# Fitting a nanobody to bacterial glyceraldehyde-3-phosphate dehydrogenase

How do you cover a greasy surface without stranding the polar groups scattered through it? That is the problem on this segment of bacterial glyceraldehyde-3-phosphate dehydrogenase, a glycolytic enzyme. The site includes a helix that mixes nonpolar side chains with arginine and asparagine, and a hydrophobic strand whose backbone offers hydrogen bonds. All structures and binding outcomes here are computer predictions, not measurements.

The target sequence: MVKVGINGFGRIGRNVLRAALGNQDIQIVAINDLTDSKTLAHLLKYDSLLGKLDADVTAGEGQLVVDGKPITVFSERDPANIPWRQSEVDIVIEATGFFTDRDKSGSTHP

The starting nanobody: QVQLQESGGGLVQAGGSLRLSCAVSGSTENIKLIDWYRQAPGKQRELVASLFLKRFTNYADSVKGRFTITRDNAKNTVYLQMNSLKPEDTAVYYCHALRLSLGPGAPAEEYWGQGTQVTVSS

Predicted complex (target, then binder):
């Protein structure tokens, strides 16, 4: 069982979760995003409506629950402060990024 | 820059088979996820099959047991073997890829192919 953490839970991070969902050799156990858990659950479920994700998604305090499996939600601005070890993460996926189709969604300007 | 080129689509009778190819070219380092999506007319795009970290596979329930995703490392090509095809499998099939760093690294990148048509007649 490989335990995976995802830094960044935009569309790319949600795609990583979808690719891993239901696999018995890999488990997403934690994510880091500055957005609150309720909003992240909505965005993940909304993607399931557009991309037909067949999974139950709910939010809890500091976590998402996907098909009954909890995923811890961290909200650290500095990647060095993300406490991946608390969730026993083996591999961290860096999923903060930009879209190559020129979609500007998710940008924050000073 | 990464380019994805699908091939192998076409017309096939129900019960038949097709193999789609997705050739990955350009700067291919750290492509960690390659998957297939499909979109039927009037429907939302849906995930069909995923190959994550070059070994972990996942499938939509509607294709499980009929479709298989594999790769050829020497050719940088990912395949979707589609068996026991049904009319409801008719769609444009898109290859999709993510460049991802494990640990701190460059920002993630997303790439889409142009799509290949699969038509299954009854």
């Amino acid at each position: 069982m490989v335990k995976v953490g995802i830094n960044g839970f935009g569309r790319i991070g949600r795609n990583v979760l979808r690719a891993a969902l239901g696999n018995q050799d890999i488990q997403i156990v934690a994510i880091n995003d500055l957005t609150d858990s309720k909003t992240l659950a909505h965005l993940l479920k909304y993607d399931s409506l557009l991309g037909k994700l067949d999974a139950d998604v709910t939010a809890g305090e500091g976590q998402l629950v996907v098909d009954g499996k909890p995923i811890t939600v961290f909200s650290e601005r500095d990647p060095a402060n993300i406490p991946w070890r608390q969730s026993e993460v083996d591999i961290v996926i860096e999923a903060t990024g930009f879209f190559t189709d020129r979609d500007k969604s998710g940008s924050t300007h000073p | 820059q990464v380019q994805l080129q699908e091939s192998g689509g076409g017309l096939v009778q129900a019960g038949g088979s097709l193999r789609l190819s997705c050739a990955v070219s350009g700067s291919t380092e750290n492509i960690k996820l390659i998957d297939w999506y499909r979109q039927a007319p009037g429907k939302q795009r849906e995930l069909v099959a995923s190959l994550f970290l070059k070994r972990f596979t996942n499938y939509a329930d509607s294709v499980k047991g009929r479709f298989t995703i594999t790769r050829d490392n020497a050719k940088n090509t990912v395949y979707l073997q589609m068996n026991s095809l049904k009319p409801e499998d008719t769609a444009v099939y898109y290859c999709h890829a993510l460049r991802l760093s494990l640990g701190p690294g460059a920002p993630a990148e997303e790439y889409w192919g142009q799509g290949t048509q699969v038509t299954v007649s009854s």

Numbering is sequential along each chain, not by an antibody scheme. Substitutions are always in the nanobody, and target residues are marked as such. Each variant is built on and compared with the template, the best design so far.

1. What does A108T do? In CDR3, A108 packs against target I12 and A95 and makes a backbone hydrogen bond with target T96. Result: predicted affinity decreases sharply, and no reliable pose emerges. A branched side chain may not fit so close to the target's backbone.

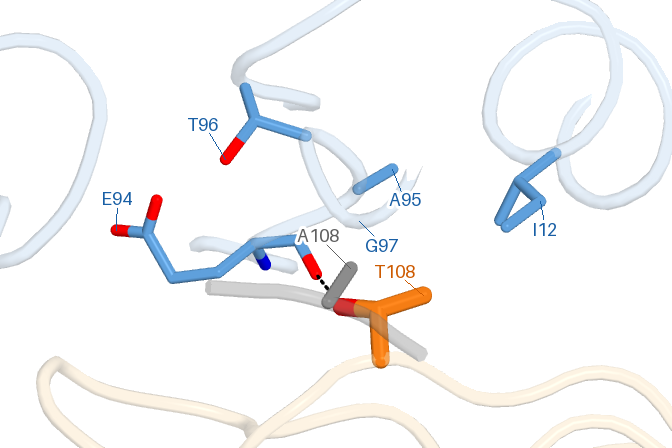
A108T near target I12, A95 and T96, with the old side chain gray, the new one orange and target residues blue. The close-ups each come from a single predicted structure, whose polar contacts are dashed; the text follows the consensus of the predictions, so the two can differ.

2. How does P107G fare next door? P107 only grazes target T96 and G97. Result: predicted binding is reduced. Glycine grazes the same residues plus target E94, so proline's value probably lies in stiffening the loop.

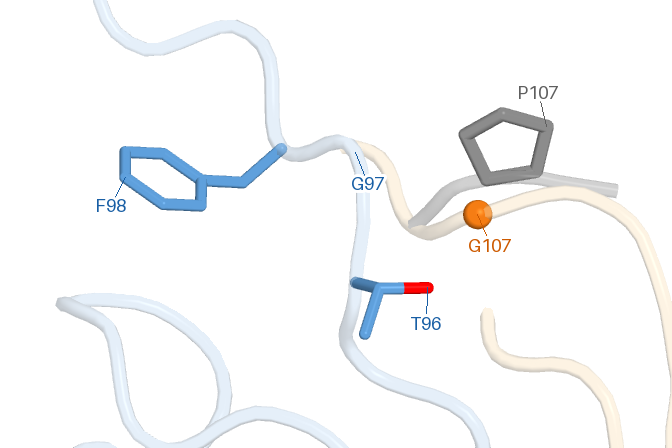
P107G beside target T96, G97 and F98.

3. What about F52W/L100E? F52 in CDR2 lies against target V16, A19 and I26, and L100 in CDR3 against target I93. Result: the pair is computed to be strongly unfavorable, with no credible pose. Extra bulk, a charge against a nonpolar surface, or both could be responsible.

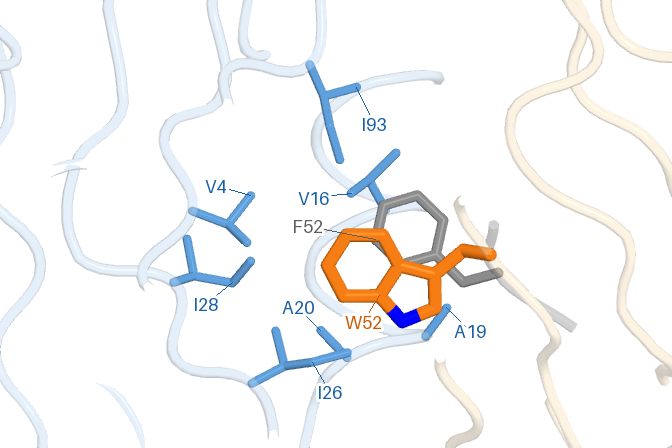
F52W among target V16, A19, I26 and I93.

4. Does L100M/P104K suit CDR3? L100 rests on target I93, while P104 brushes target E94. Result: predicted affinity falls steeply, and the complex cannot be placed with confidence. Methionine is more flexible than leucine and losing proline may loosen the loop, but their effects cannot be separated.

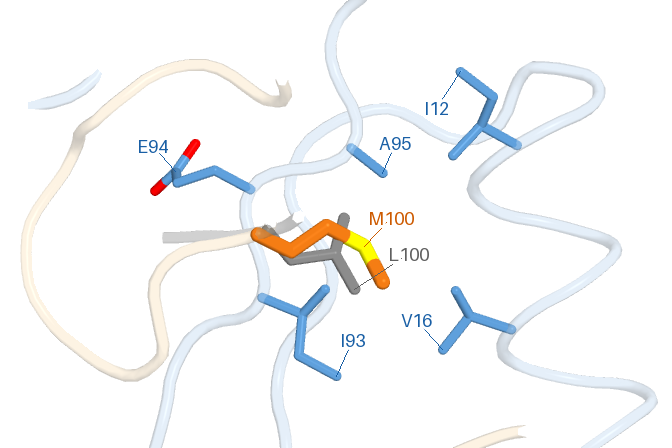
L100M near target V16, I93 and A95.

5. What happens with F56R/G103L? F56 in CDR2 covers target N23, D25 and I26, and G103 pairs its backbone with target V92. Result: this variant is predicted to bind far more weakly and lacks a dependable pose. Removing the aromatic cover or crowding the backbone pairing could each explain it.

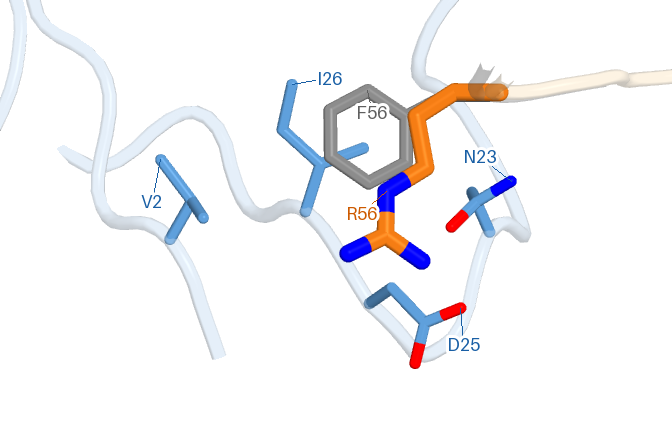
F56R, laid onto the template's pose, with target V2, N23, D25 and I26.

6. How does L100I/E109A compare? L100 contacts target I93, and E109 leans on target F98. Result: predicted binding is essentially unchanged, so the template stays. The pose shifts: I100 keeps target I93, A109 skims target I12, and framework W112 reaches target L50. The gains may simply offset the lost contact.

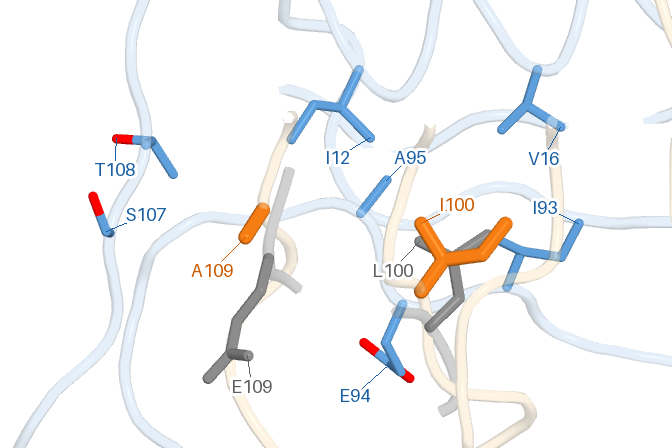
L100I/E109A with target I12, V16, I93 and A95.

7. And R55H/E109Q? R55 in CDR2 has no stable partner, while E109 lies against target F98. Result: predicted affinity decreases. Neither new residue holds a contact. Losing target F98 is an incomplete explanation, since variant 6 gives it up at no net cost.

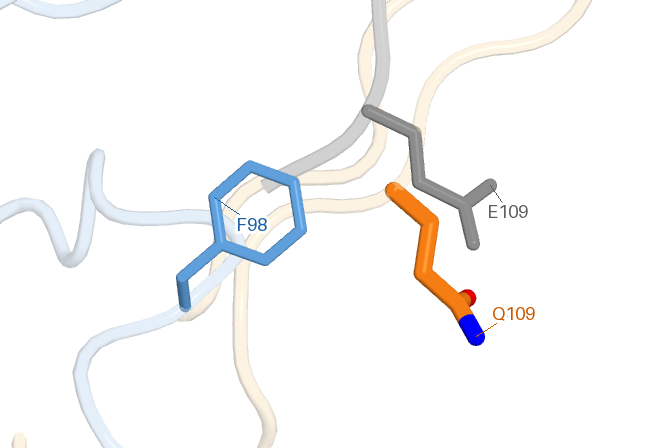
E109Q and target F98.

8. Does the isomer swap L102I matter? L102 in CDR3 sits on target I91 and I93, in the strand. Result: predicted binding is improved, and this becomes the template. I102 touches target I91, V92 and I93 only lightly, while nanobody L98 gains target N15. Isoleucine's preference for an extended backbone may help the loop lie along the strand.

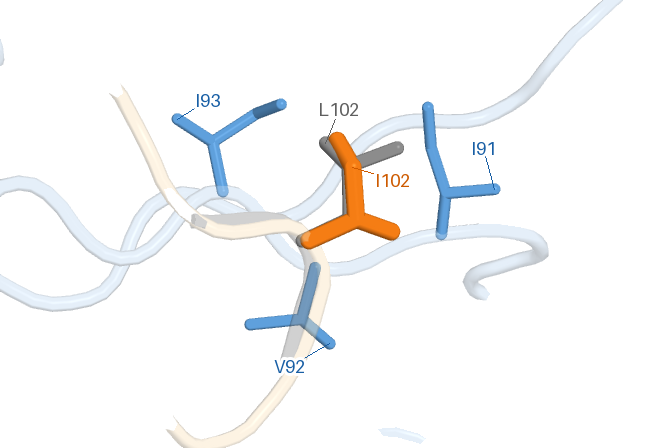
L102I along target I91, V92 and I93.

9. What does L98F change? L98 in CDR3 packs against the helix at target I12 and N15. Result: predicted affinity holds about level, and leucine stays. The ring keeps both partners and nanobody L33 gains target V16, but nanobody D35 loses a hydrogen bond to target N15, an apparently even trade.

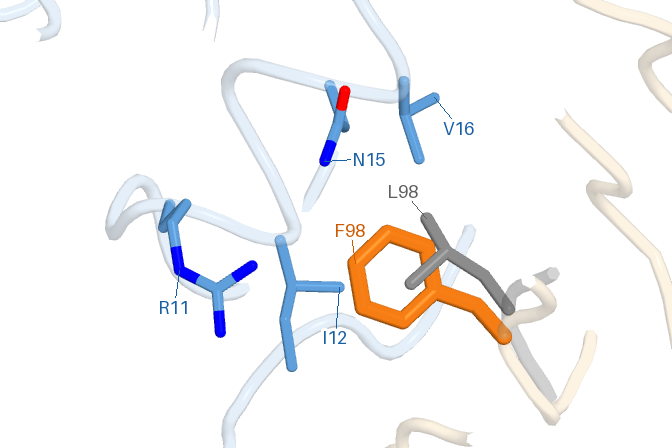
L98F beside target I12, N15 and V16.

10. What follows from G103A/E110D? G103 hydrogen-bonds to the backbone of target V92, and E110 forms a salt bridge with target R11. Result: predicted binding is greatly reduced, with no trustworthy pose. A methyl group may disturb the strand pairing, or the shorter acid may fall short of the arginine.

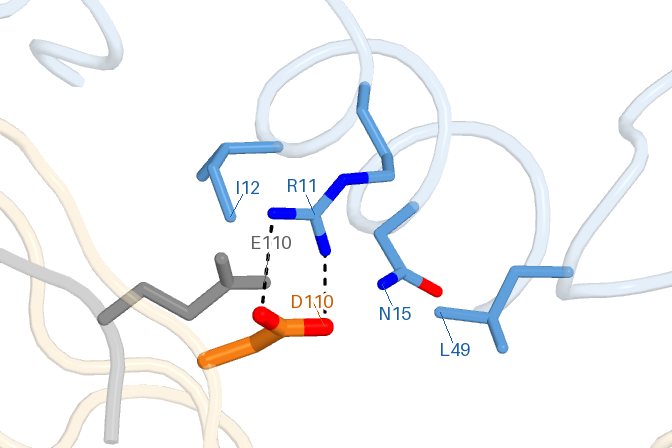
E110D near target R11, I12 and N15.

11. How about L33T/G105L? L33 in CDR1 rests on target N15 and A19, and G105 in CDR3 is at the fringe of target E94. Result: the combination is computed to be highly unfavorable, and its pose is uncertain. Threonine offers the helix less nonpolar surface, while leucine may restrict a turn that needs glycine.

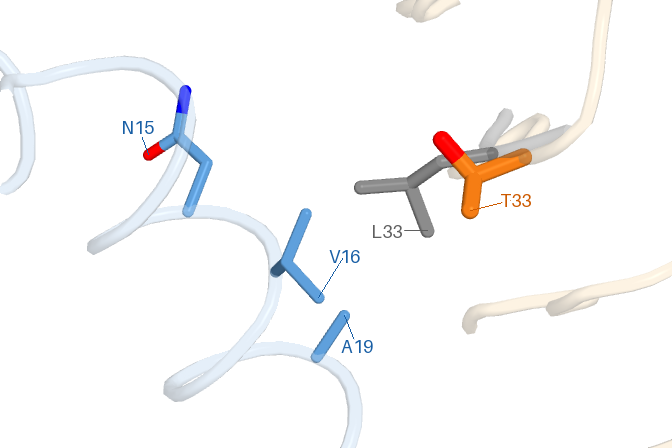
L33T facing target N15, V16 and A19.

12. What does L33Y do alone? It replaces the same leucine over target N15 and A19. Result: predicted affinity drops heavily, again without a reliable pose. Tyrosine is probably too large to fit against the helix here.

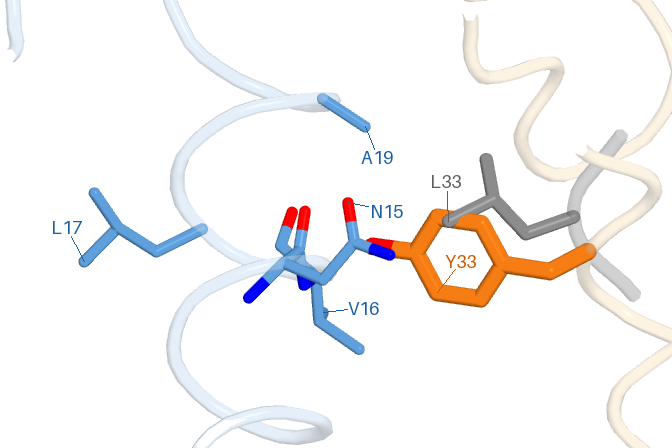
L33Y facing target N15, V16 and A19.

13. How does I102N behave? I102 lightly contacts target I91, V92 and I93. Result: the variant is predicted to bind more weakly. Asparagine only grazes target V92 and E94, and nanobody G103 loses its backbone bond to target V92. A nonpolar residue here seems to hold that pairing in place.

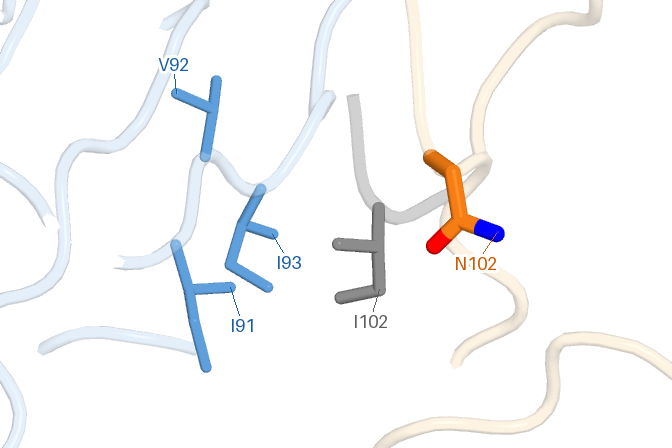
I102N along target I91, V92 and I93.

14. What comes of I102L/A108S? I102 skims the target strand, while A108 packs on target I12 and A95 and bonds to target T96. Result: predicted affinity decreases. L102 keeps the light strand contacts, and S108 adds a hydrogen bond to the backbone of target T96 but loses alanine's packing. Because this also reverses variant 8, serine cannot be assigned the loss.

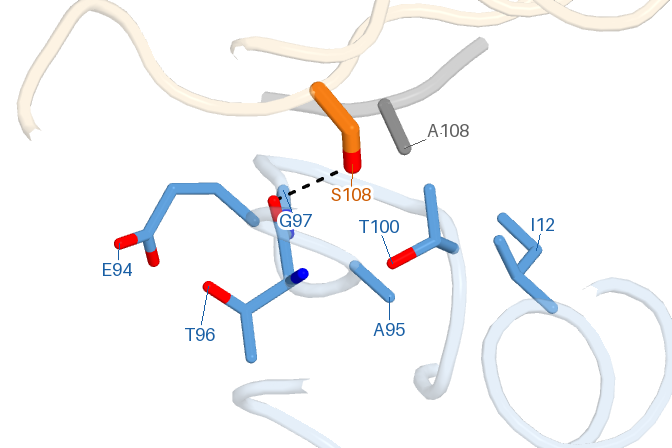
A108S near target I12, A95 and T96.

15. What is the effect of F52L? In this template, F52 contacts target V16, I26 and I93. Result: predicted affinity increases, and L52 is carried forward. Leucine settles on target V16 and A20, suggesting that a smaller hydrophobe fits the helix better than a ring does.

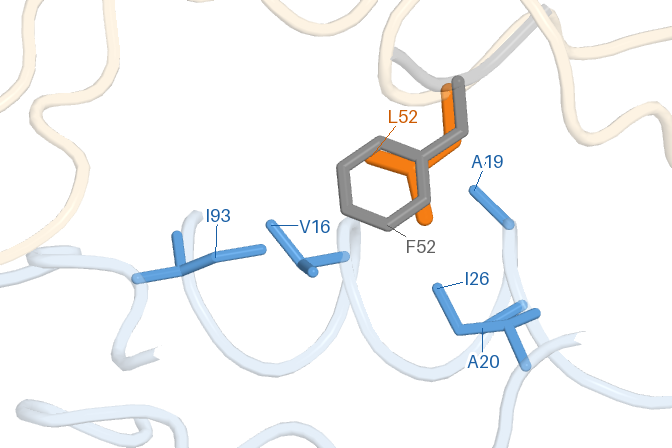
F52L among target V16, A20, I26 and I93.

16. How does CDR2 respond to S50Q/L53I? S50 sits against target A19, and L53 brushes target I26 and I91. Result: predicted binding is much reduced. Q50 keeps target A19 and hydrogen-bonds to target N15, but I53 has no lasting contact. Nanobody L33, L52 and T57 lose their holds on target A19, V16 and N23, respectively, as though the loops were pushed off the helix.

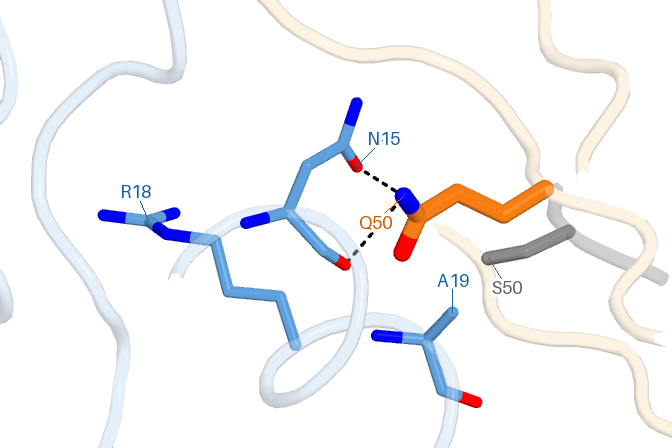
S50Q beside target N15, R18 and A19.

17. What does L100I/E109A do on the present template? L100 now packs on target I93 and A95, and E109 has no steady partner. Result: the pair is computed to be favorable and joins the template. I100 keeps both contacts, A109 skims target I12, and framework W112 gains target L49. Nanobody N58 moves its hydrogen bond from the backbone of target R18 to that of A19. Unlike in variant 6, E109 has no contact to give up, which may explain the difference.

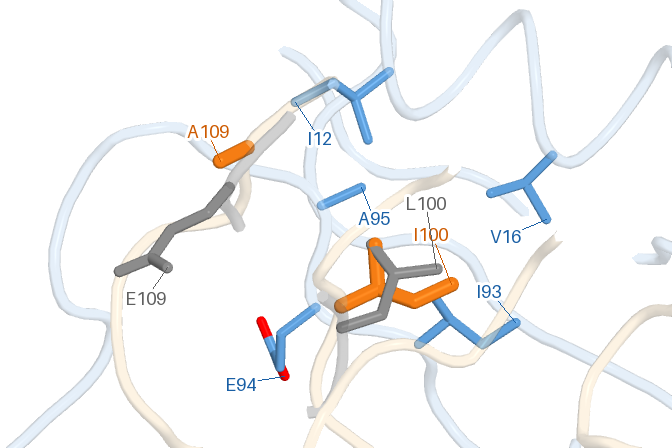
L100I/E109A with target I12, I93 and A95.

18. What about K32L/D35L in CDR1? K32 makes no regular contact, and D35 just reaches target A19. Result: this variant is predicted to bind more tightly and becomes the template. L32 stays clear of the target, while L35 packs on target N15. Nanobody L33, Q44 and L47 gain target V16, K52 and R18, respectively, though L52, I100 and E110 each lose a contact. Removing a charge from against the helix plausibly helps, but neither substitution is tested alone.

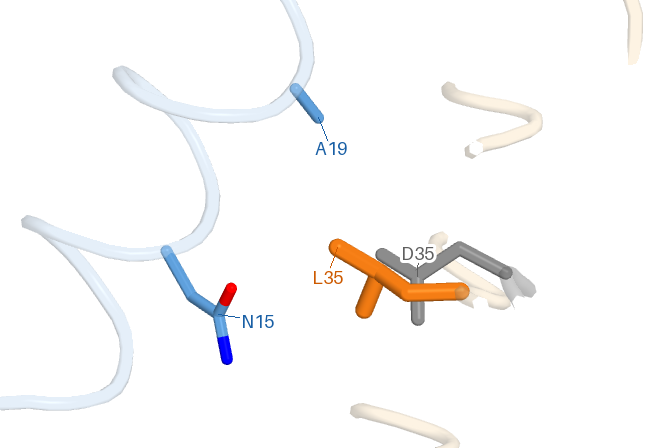
D35L beside target N15 and A19.

19. What does A109W bring? A109 makes only glancing contact with target I12. Result: predicted binding is about the same, and alanine stays. Tryptophan packs on target T100 and nanobody Q44 on target K52, but these peripheral contacts seem to add little.

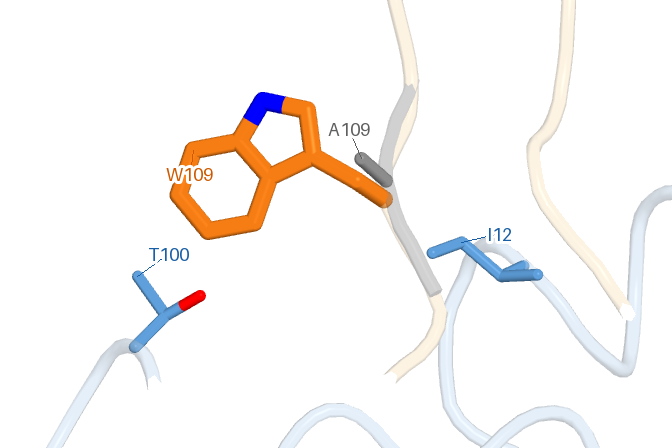
A109W near target I12 and T100.

The best design is variant 18, carrying K32L/D35L/F52L/L100I/L102I/E109A. Its modelled interface is confident, and its predicted binding is far better than that of the start.

Its sequence: QVQLQESGGGLVQAGGSLRLSCAVSGSTENILLILWYRQAPGKQRELVASLLLKRFTNYADSVKGRFTITRDNAKNTVYLQMNSLKPEDTAVYYCHALRISIGPGAPAAEYWGQGTQVTVSS

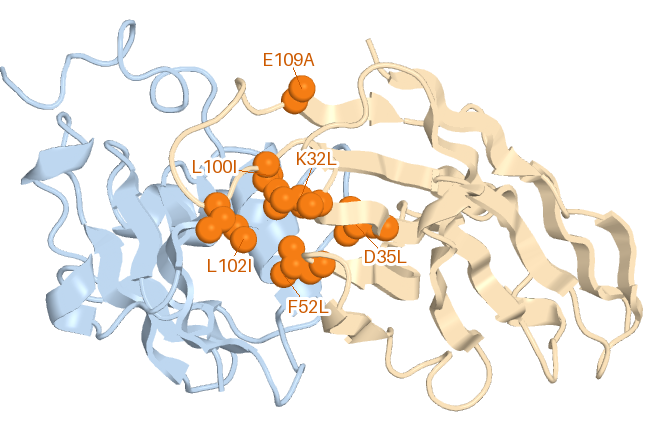
The final complex, with the target pale blue, the nanobody pale orange and side chains that differ from the start as orange spheres.

So what does this target want? The predictions favor medium-sized aliphatic side chains over its helix: nanobody L33, L35, L52, L98 and I100 together cover target I12, N15, V16 and A19. Nanobody Y37 and H96 supply hydrogen bonds to target N15, while F56 covers target I26 and W112 lies on target L49 and L50.

Along the strand and the loop after it, the predictions favor backbone pairing, from nanobody S101, G103 and A108 to target E94, V92 and T96. That arrangement does best with isoleucine at nanobody position 102, proline at 107 and a small alanine at 108. Position 109 accepts either alanine or tryptophan.

The clearest things to avoid in the nanobody are tyrosine at 33, threonine at 108, asparagine at 102 and glycine at 107. Replacing G103 or putting a charge at 100 also looks risky, though the evidence comes only from paired substitutions.